The starting design is a 121-residue nanobody set against a mostly helical patch of a putative Se/S carrier protein-like domain-containing protein from Halanaerobiales. Both the structures and the verdicts on binding come from computation rather than measurement.

Target: MEEKQKYNLIIFNSTHQALAAEDLLLAANCKFNLVPILPEISADCGLAIRFQIEQTEILNLLKQAKIEMAGYYKVVKSGINKNITQLEI

Starting nanobody: QVQLQESGGGLVQAGGSLRLSCAASGTFAIVYSFGWYRQAPGKEREFVAAITGGTYTGYADSVKGRFTISRDNAKNTVYLQMNSLKPEDTAVYYCAVRLPDPGGGRRYDYWGQGTQVTVSS

A model of the two together, with the target as the first chain:
Amino acid sequence: MEEKQKYNLIIFNSTHQALAAEDLLLAANCKFNLVPILPEISADCGLAIRFQIEQTEILNLLKQAKIEMAGYYKVVKSGINKNITQLEI
Amino acid sequence: QVQLQESGGGLVQAGGSLRLSCAASGTFAIVYSFGWYRQAPGKEREFVAAITGGTYTGYADSVKGRFTISRDNAKNTVYLQMNSLKPEDTAVYYCAVRLPDPGGGRRYDYWGQGTQVTVSS
């Protein structure tokens, strides 16, 4: 049986917004990673915030900060396969 | 180096308001982000609020709607407006700053000495 991995990604309109999000999440002691945007989502070289599904506080902090988010995704990875679903912000 | 001067703490009745200030000075150009943290006796220091990337702000759930962080870039000063204060807000409040550092990825490298806020019932 393949083990499934699930996580969320938030992508931003600019690198400046991604770095501002990183700073805020670090200040709040949230658990996350700053990662490249998945090629399946965008051909552009950009940054995304990756975090575990249970961490609903991350989306809430970014919303209250009014940091514009270009997309919000759920990724389900099973072996080499990825299922990427766009979520509502 | 950076030095932080907090002010505005004191004793206030529950339901009251205080405004904290933290001025940053030293050998630097511009403060990138400010944070406010607090520590009550016997507890770990906890996040209160931050302002980063110009005007982006975030708050701990326990203070959201009651506290407002703001900054004056010309003075390199951050403020924390604290309204509807509760006894649970009693703590030493610390400001912290992060500077632009092209050589490092440091976060909140400098901390103030703290200012006491006491909220009586």
């Amino acid at each position: 049986m393949e083990e499934k991995q699930k996580y969320n990604l938030i992508i931003f309109n600019s690198t400046h917004q991604a770095l501002a999000a990183e700073d805020l999440l670090l200040a709040a002691n949230c658990k996350f990673n700053l990662v490249p945007i998945l090629p399946e989502i965008s051909a552009d070289c950009g940054l995304a915030i990756r975090f575990q599904i249970e961490q609903t506080e991350i989306l809430n902090l970014l919303k209250q900060a009014k940091i514009e988010m270009a997309g919000y995704y759920k990724v389900v990875k099973s072996g080499i396969n990825k299922n990427i679903t766009q979520l509502e912000i | 180096q950076v030095q932080l001067q907090e002010s505005g703490g004191g004793l206030v009745q529950a339901g009251g308001s205080l405004r904290l200030s933290c001025a940053a000075s030293g050998t630097f150009a511009i403060v990138y982000s400010f944070g406010w943290y607090r520590q009550a006796p016997g507890k770990e220091r906890e996040f209160v609020a931050a302002i980063t990337g110009g005007t982006y702000t975030g708050y701990a759930d326990s203070v959201k709607g009651r506290f407002t962080i703001s900054r004056d870039n010309a003075k390199n000063t951050v403020y924390l407006q604290m309204n509807s204060l509760k006894p649970e807000d009693t703590a030493v409040y610390y400001c912290a700053v992060r500077l632009p550092d092209p050589g490092g990825g440091r976060r909140y490298d400098y901390w103030g000495q703290g200012t006491q806020v006491t909220v009586s019932s």

Numbering runs sequentially along each chain, without an antibody scheme. The nanobody's CDR2 covers target Ala20, Asp23, Leu24, Gln64, Lys66 and Ile67, while its framework residues Tyr37 and Phe47 meet the target around Ala27. CDR1 and CDR3 both reach target Asp23. Below, mutated residues are always the binder's.

## Mutant 1

This mutant has aspartate in place of Arg98, the CDR3 residue salt-bridged to target Asp23. Binding probably deteriorates sharply. No reliable pose emerges, plausibly because an attractive charge pair becomes a repulsive one.

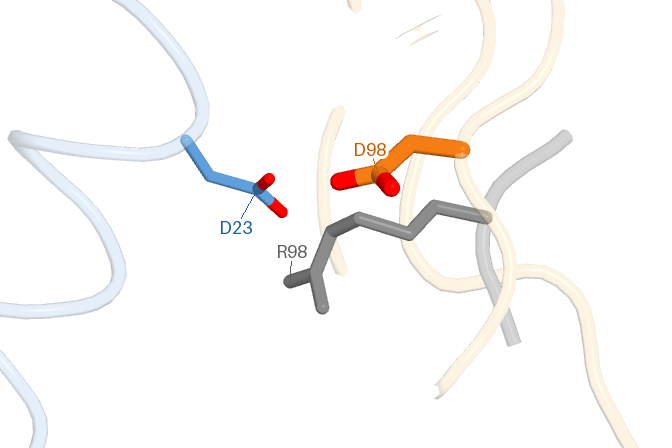
Aspartate in place of Arg98 near target Asp23, with the old side chain gray, the new one orange and target residues blue. Throughout, dashed lines are the polar contacts of just the one model drawn; the discussion ignores those that don't recur across predictions.

## Mutant 2

Threonine goes in place of Gly58, which grazes target Leu24, Leu61 and Gln64. Predicted affinity falls steeply from the starting level. The pose is uncertain, but a branched side chain may fit poorly here.

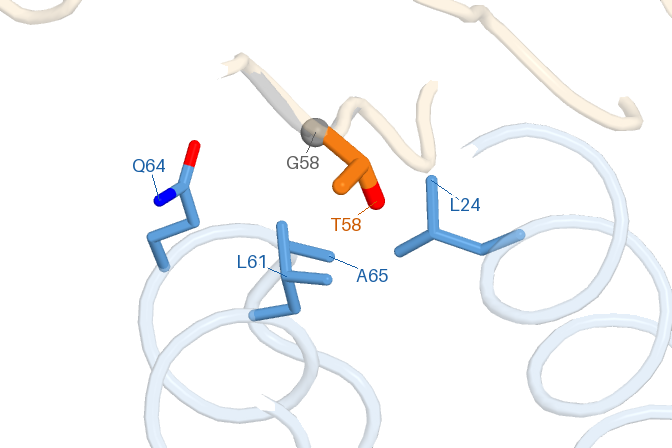
Threonine in place of Gly58, laid onto the earlier pose, with target Leu24, Leu61, Gln64 and Ala65.

## Mutant 3

Here we have arginine in place of Tyr56, which rests against target Ala20, Lys66 and Ile67, and glycine in place of Arg107, which has no lasting contact. The computed call is that binding is far down, with no dependable pose. Losing an aromatic ring from a largely nonpolar patch could explain it, though either mutation may contribute.

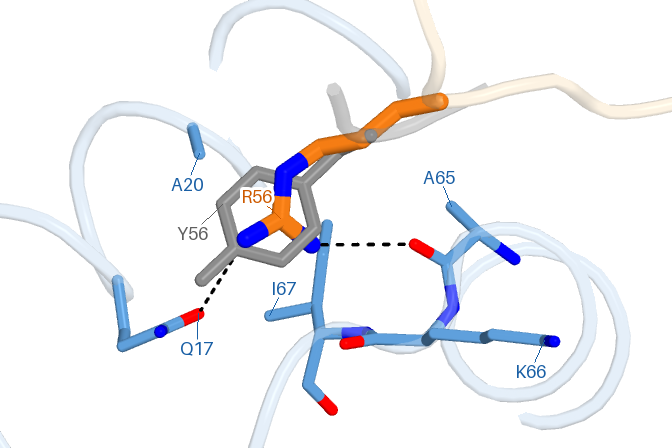
Arginine in place of Tyr56, with target Ala20, Lys66 and Ile67.

## Mutant 4

This one combines arginine in place of Gly53, alanine in place of Gly58, asparagine in place of Arg98 and histidine in place of Tyr108. Gly53 brushes target Ala20, Gly58 skims the Leu24 patch, Arg98 pairs with Asp23 and Tyr108 leans on Ala27. Binding probably weakens. With the pose unresolved, no single mutation can be blamed.

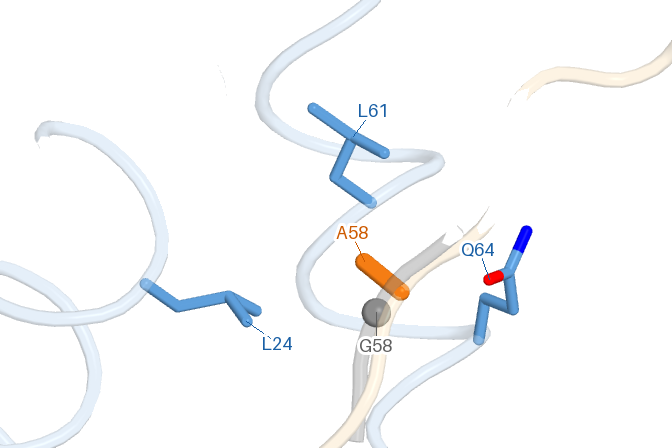
Alanine in place of Gly58, with target Leu24, Leu61 and Gln64.

## Mutant 5

Isoleucine goes in place of Val31, which makes no regular contact, and alanine in place of Thr57, which grazes target Leu24, Gln64 and Ala65. Predicted affinity increases, making this the current lead. Ile31 stays off the target and Ala57 only brushes Gln64 and Ala65, so their contacts don't explain the gain.

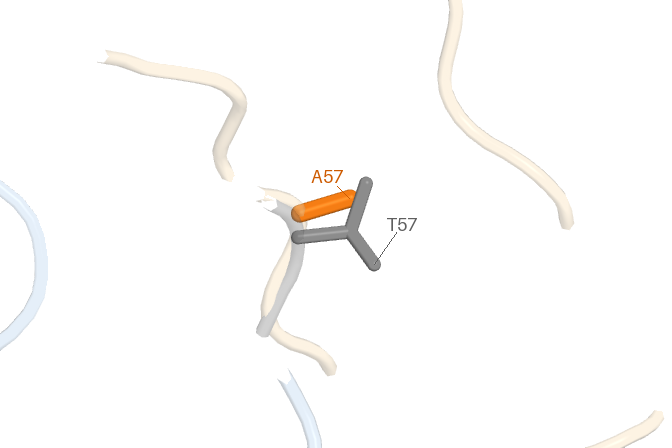
Alanine in place of Thr57, with no target residue close enough to draw.

## Mutant 6

The mutations are tryptophan in place of Tyr32, aspartate in place of Thr52, leucine in place of Arg98 and arginine in place of Tyr108. The first three old residues touch target Asp23, Thr52 through a hydrogen bond, and Tyr108 touches Ala27. Modelled binding is down heavily, and no trustworthy pose results. Adding an acid beside Asp23 while removing its salt bridge is one possible cause.

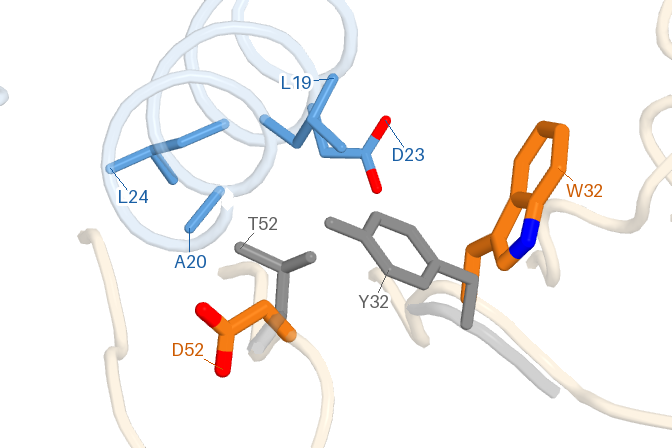
Aspartate in place of Thr52 and tryptophan in place of Tyr32, laid onto the earlier pose, with target Ala20, Asp23 and Leu24.

## Mutant 7

Methionine goes in place of Asp109, a CDR3 residue without a stable target contact. Binding probably improves, and this becomes the current lead.

Met109 makes no stable contact either, but binder Arg106 now salt-bridges target Asp23, and Arg98 meets target Leu26 and hydrogen-bonds its backbone. Binder Thr52 loses its hydrogen bond to Asp23. Removing the acid may free the loop's arginines to rearrange.

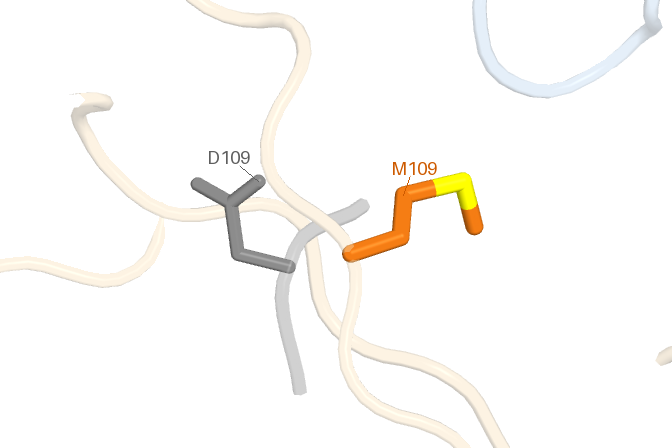
Methionine in place of Asp109, with no target residue near enough to show.

## Mutant 8

This mutant has asparagine in place of Arg98, which now engages target Leu26. Relative to the current lead, expected affinity decreases. Asn98 makes no lasting contact, while binder Arg107 moves onto target Asp23 and Leu26. In this background, that apparently falls short of compensating.

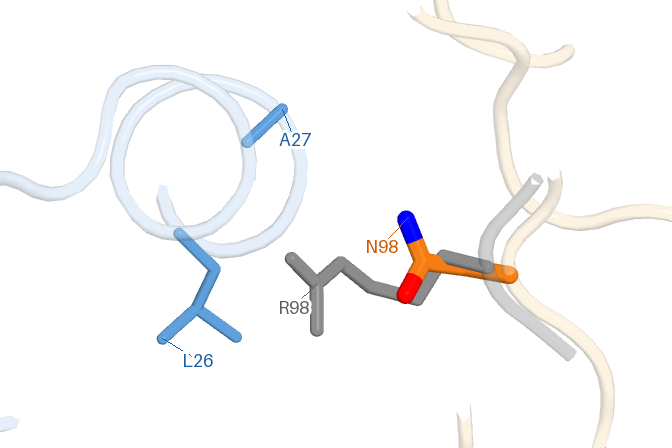
Asparagine in place of Arg98, with target Leu26 and Ala27.

## Mutant 9

Here we get lysine in place of Tyr32, glycine in place of Thr55, alanine in place of Gly58 and glutamine in place of Arg98. Tyr32 only brushes target Asp23, Thr55 has no regular partner, Gly58 skims the Leu24 patch and Arg98 holds Leu26. The prediction is that binding is up, so all four carry forward.

Lys32 lies against target Asp23, Gln98 hydrogen-bonds that residue's backbone, and Ala58 nestles against Leu24 and Gln64. Binder Arg107 displaces Arg106 as the salt-bridge partner, reaching both Glu22 and Asp23 on the target. Snugger packing and favorable charge may both help, but no mutation is isolated.

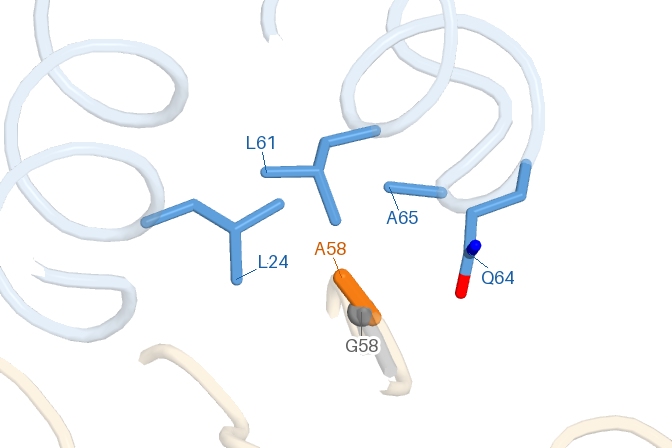
Alanine in place of Gly58, with target Leu24, Leu61, Gln64 and Ala65.

## Mutant 10

Threonine goes in place of Ala58, which sits against target Leu24 and Gln64. Binding probably deteriorates. Thr58 touches Leu24 and hydrogen-bonds the backbone of Leu61, but binder Phe47 and Tyr59 lose their packing with target Ala27 and Gln64, respectively. As in mutant 2, threonine may be too bulky, even though here it finds a hydrogen bond.

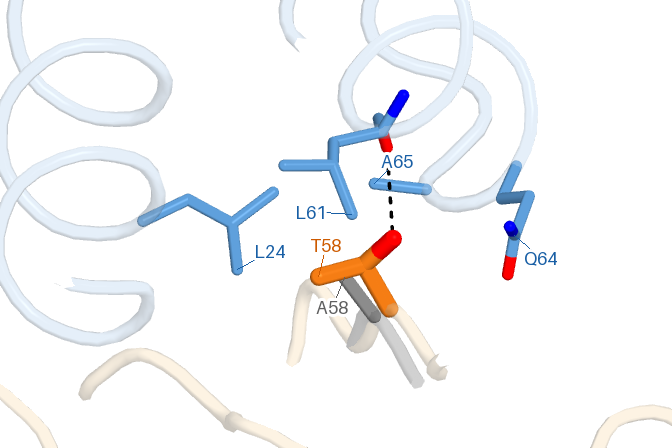
Threonine in place of Ala58, with target Leu24, Leu61, Gln64 and Ala65.

## Mutant 11

This pairs glycine in place of Ser33, which grazes target Asp23 and Ala27, with asparagine in place of Gln98, which bonds to the Asp23 backbone. Computed affinity increases, giving a new current lead.

Gly33 just brushes Ala27, and Asn98 rests on Leu26. Binder Tyr37 adds hydrogen bonds to the backbone of target Ala28 and Asn29, and Phe47 shifts from Ala27 to Leu61. Smaller side chains may let the framework settle closer. Asparagine lost ground in mutant 8, so its effect seems to depend on its surroundings.

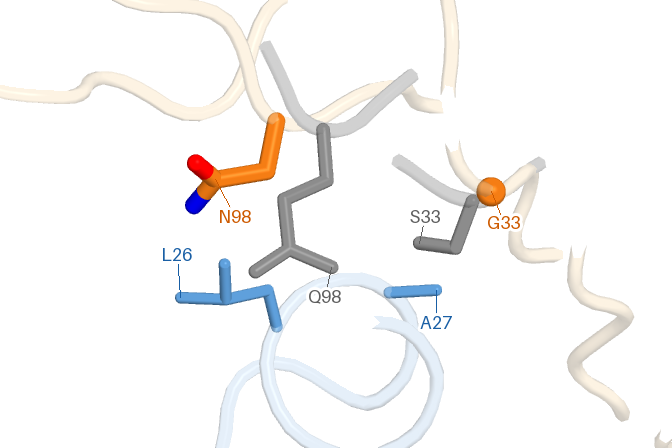
Asparagine in place of Gln98 and glycine in place of Ser33, with the old binder laid onto the new pose beside target Leu26 and Ala27.

## Mutant 12

Tryptophan goes in place of Ala57, which skims target Leu24, Gln64 and Ala65, and alanine in place of Met109, which now touches Asn29. The modelled verdict is that binding is far down. Trp57 adds no real packing, Ala109 loses Asn29, and binder Tyr37 loses its bond to Ala28. That edge of the interface may have loosened.

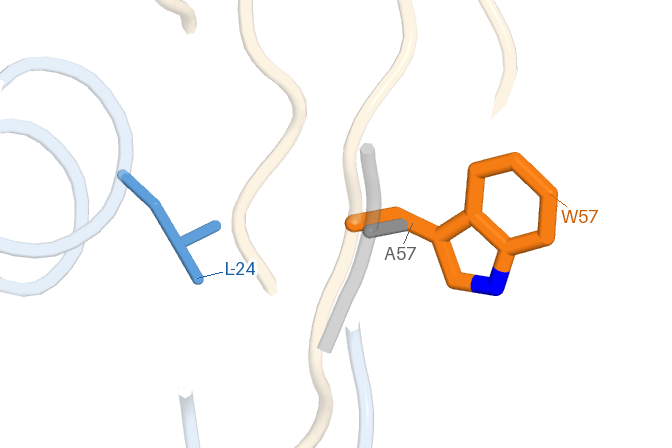
Tryptophan in place of Ala57, with target Leu24.

## Mutant 13

This has valine in place of Gly33, close to target Ala27, and serine in place of Ala50, which contacts Ala27 and Ala28. Binding probably suffers badly. No convincing pose is found, but these target alanines may leave little room for extra bulk or a hydroxyl.

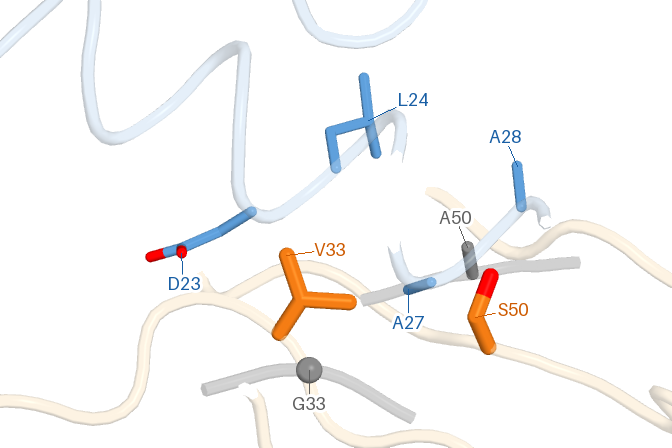
Serine in place of Ala50 and valine in place of Gly33, with target Asp23, Leu24, Ala27 and Ala28.

## Mutant 14

The mutations are phenylalanine in place of Ala29, serine in place of Gly33, serine in place of Ala57 and valine in place of Pro100. Gly33 and Ala57 touch the target lightly, and the others have no consistent contact. Predicted affinity drops far below that of the current lead.

The new residues add little. Binder Lys32 and Arg107 gain salt bridges, but Tyr37 and Ala50 lose contacts with target Ala28, and Met109 leaves Asn29. Charge pairing apparently cannot replace that close fit.

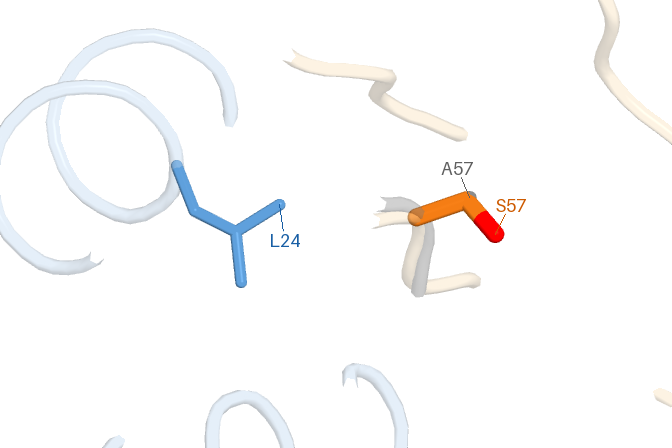
Serine in place of Ala57, with target Leu24.

## Mutant 15

Arginine goes in place of Thr52, which lies against target Asp23 and Leu24. The computed call is that binding is sharply down. Arg52 reaches Ala20, Leu24 and Ile67 and hydrogen-bonds the backbone of Ala65 and Lys66, while binder Tyr56 loses Ala20 and Ile67. The long side chain seems to crowd out the ring.

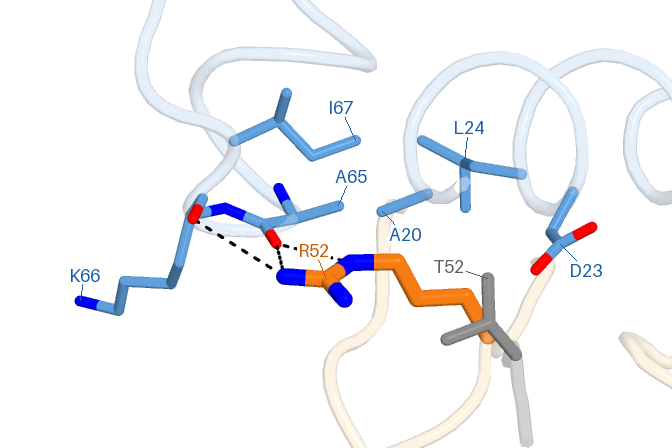
Arginine in place of Thr52, with target Ala20, Leu24, Ala65, Lys66 and Ile67.

## Mutant 16

This combines leucine in place of Phe34, methionine in place of Thr52, aspartate in place of Ala57 and valine in place of Ala58. Phe34 grazes target Ala27, and the other three lie around Leu24, with Thr52 and Ala58 in firm contact. Binding probably deteriorates greatly, and the pose is unreliable. Crowding at 52 and 58 would fit earlier results, though the cause isn't isolated.

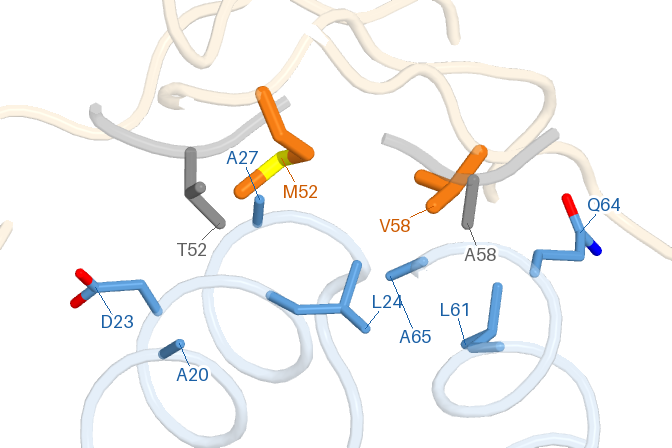
Valine in place of Ala58 and methionine in place of Thr52, with target Asp23, Leu24, Leu61 and Gln64.

## The overall lead

Mutant 11 is the best design, with a confidently modelled interface and predicted binding far better than the start. It carries Ile31, Lys32, Gly33, Gly55, Ala57, Ala58, Asn98 and Met109.

Final sequence: QVQLQESGGGLVQAGGSLRLSCAASGTFAIIKGFGWYRQAPGKEREFVAAITGGGYAAYADSVKGRFTISRDNAKNTVYLQMNSLKPEDTAVYYCAVNLPDPGGGRRYMYWGQGTQVTVSS

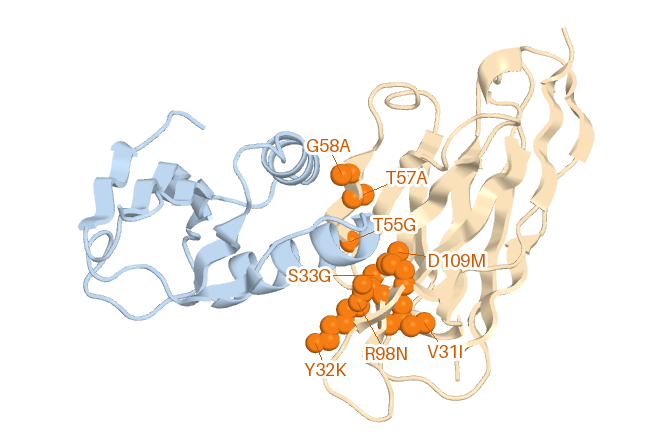
The final complex, with the target pale blue, the binder pale orange and side chains that differ from the start as orange spheres.

## What this target wants

The predictions favor small binder residues against the target's helices: Ala50 at Ala27 and Ala28, Thr52 at Asp23 and Leu24, and Ala58 at Leu24, Leu61 and Gln64. Gly33 and Ala57 fit that pattern, though neither was tested alone.

Larger binder residues surround them. Tyr56 covers target Ala20 and Ile67, Phe47 meets Ala28 and Leu61, Tyr37 hydrogen-bonds the backbone from Ala27 to Asn29, and Met109 touches Asn29. The Tyr59 backbone and Lys64 hold target Gln64.

Near target Asp23 and Leu26, the models favor basic or neutral polar side chains, such as Lys32, Arg107 and, in the right background, Asn98. They disfavor acids at 98 and 109, branching at 58 and a long side chain at 52. Above all, avoid buying a new hydrogen bond or salt bridge at the cost of close packing.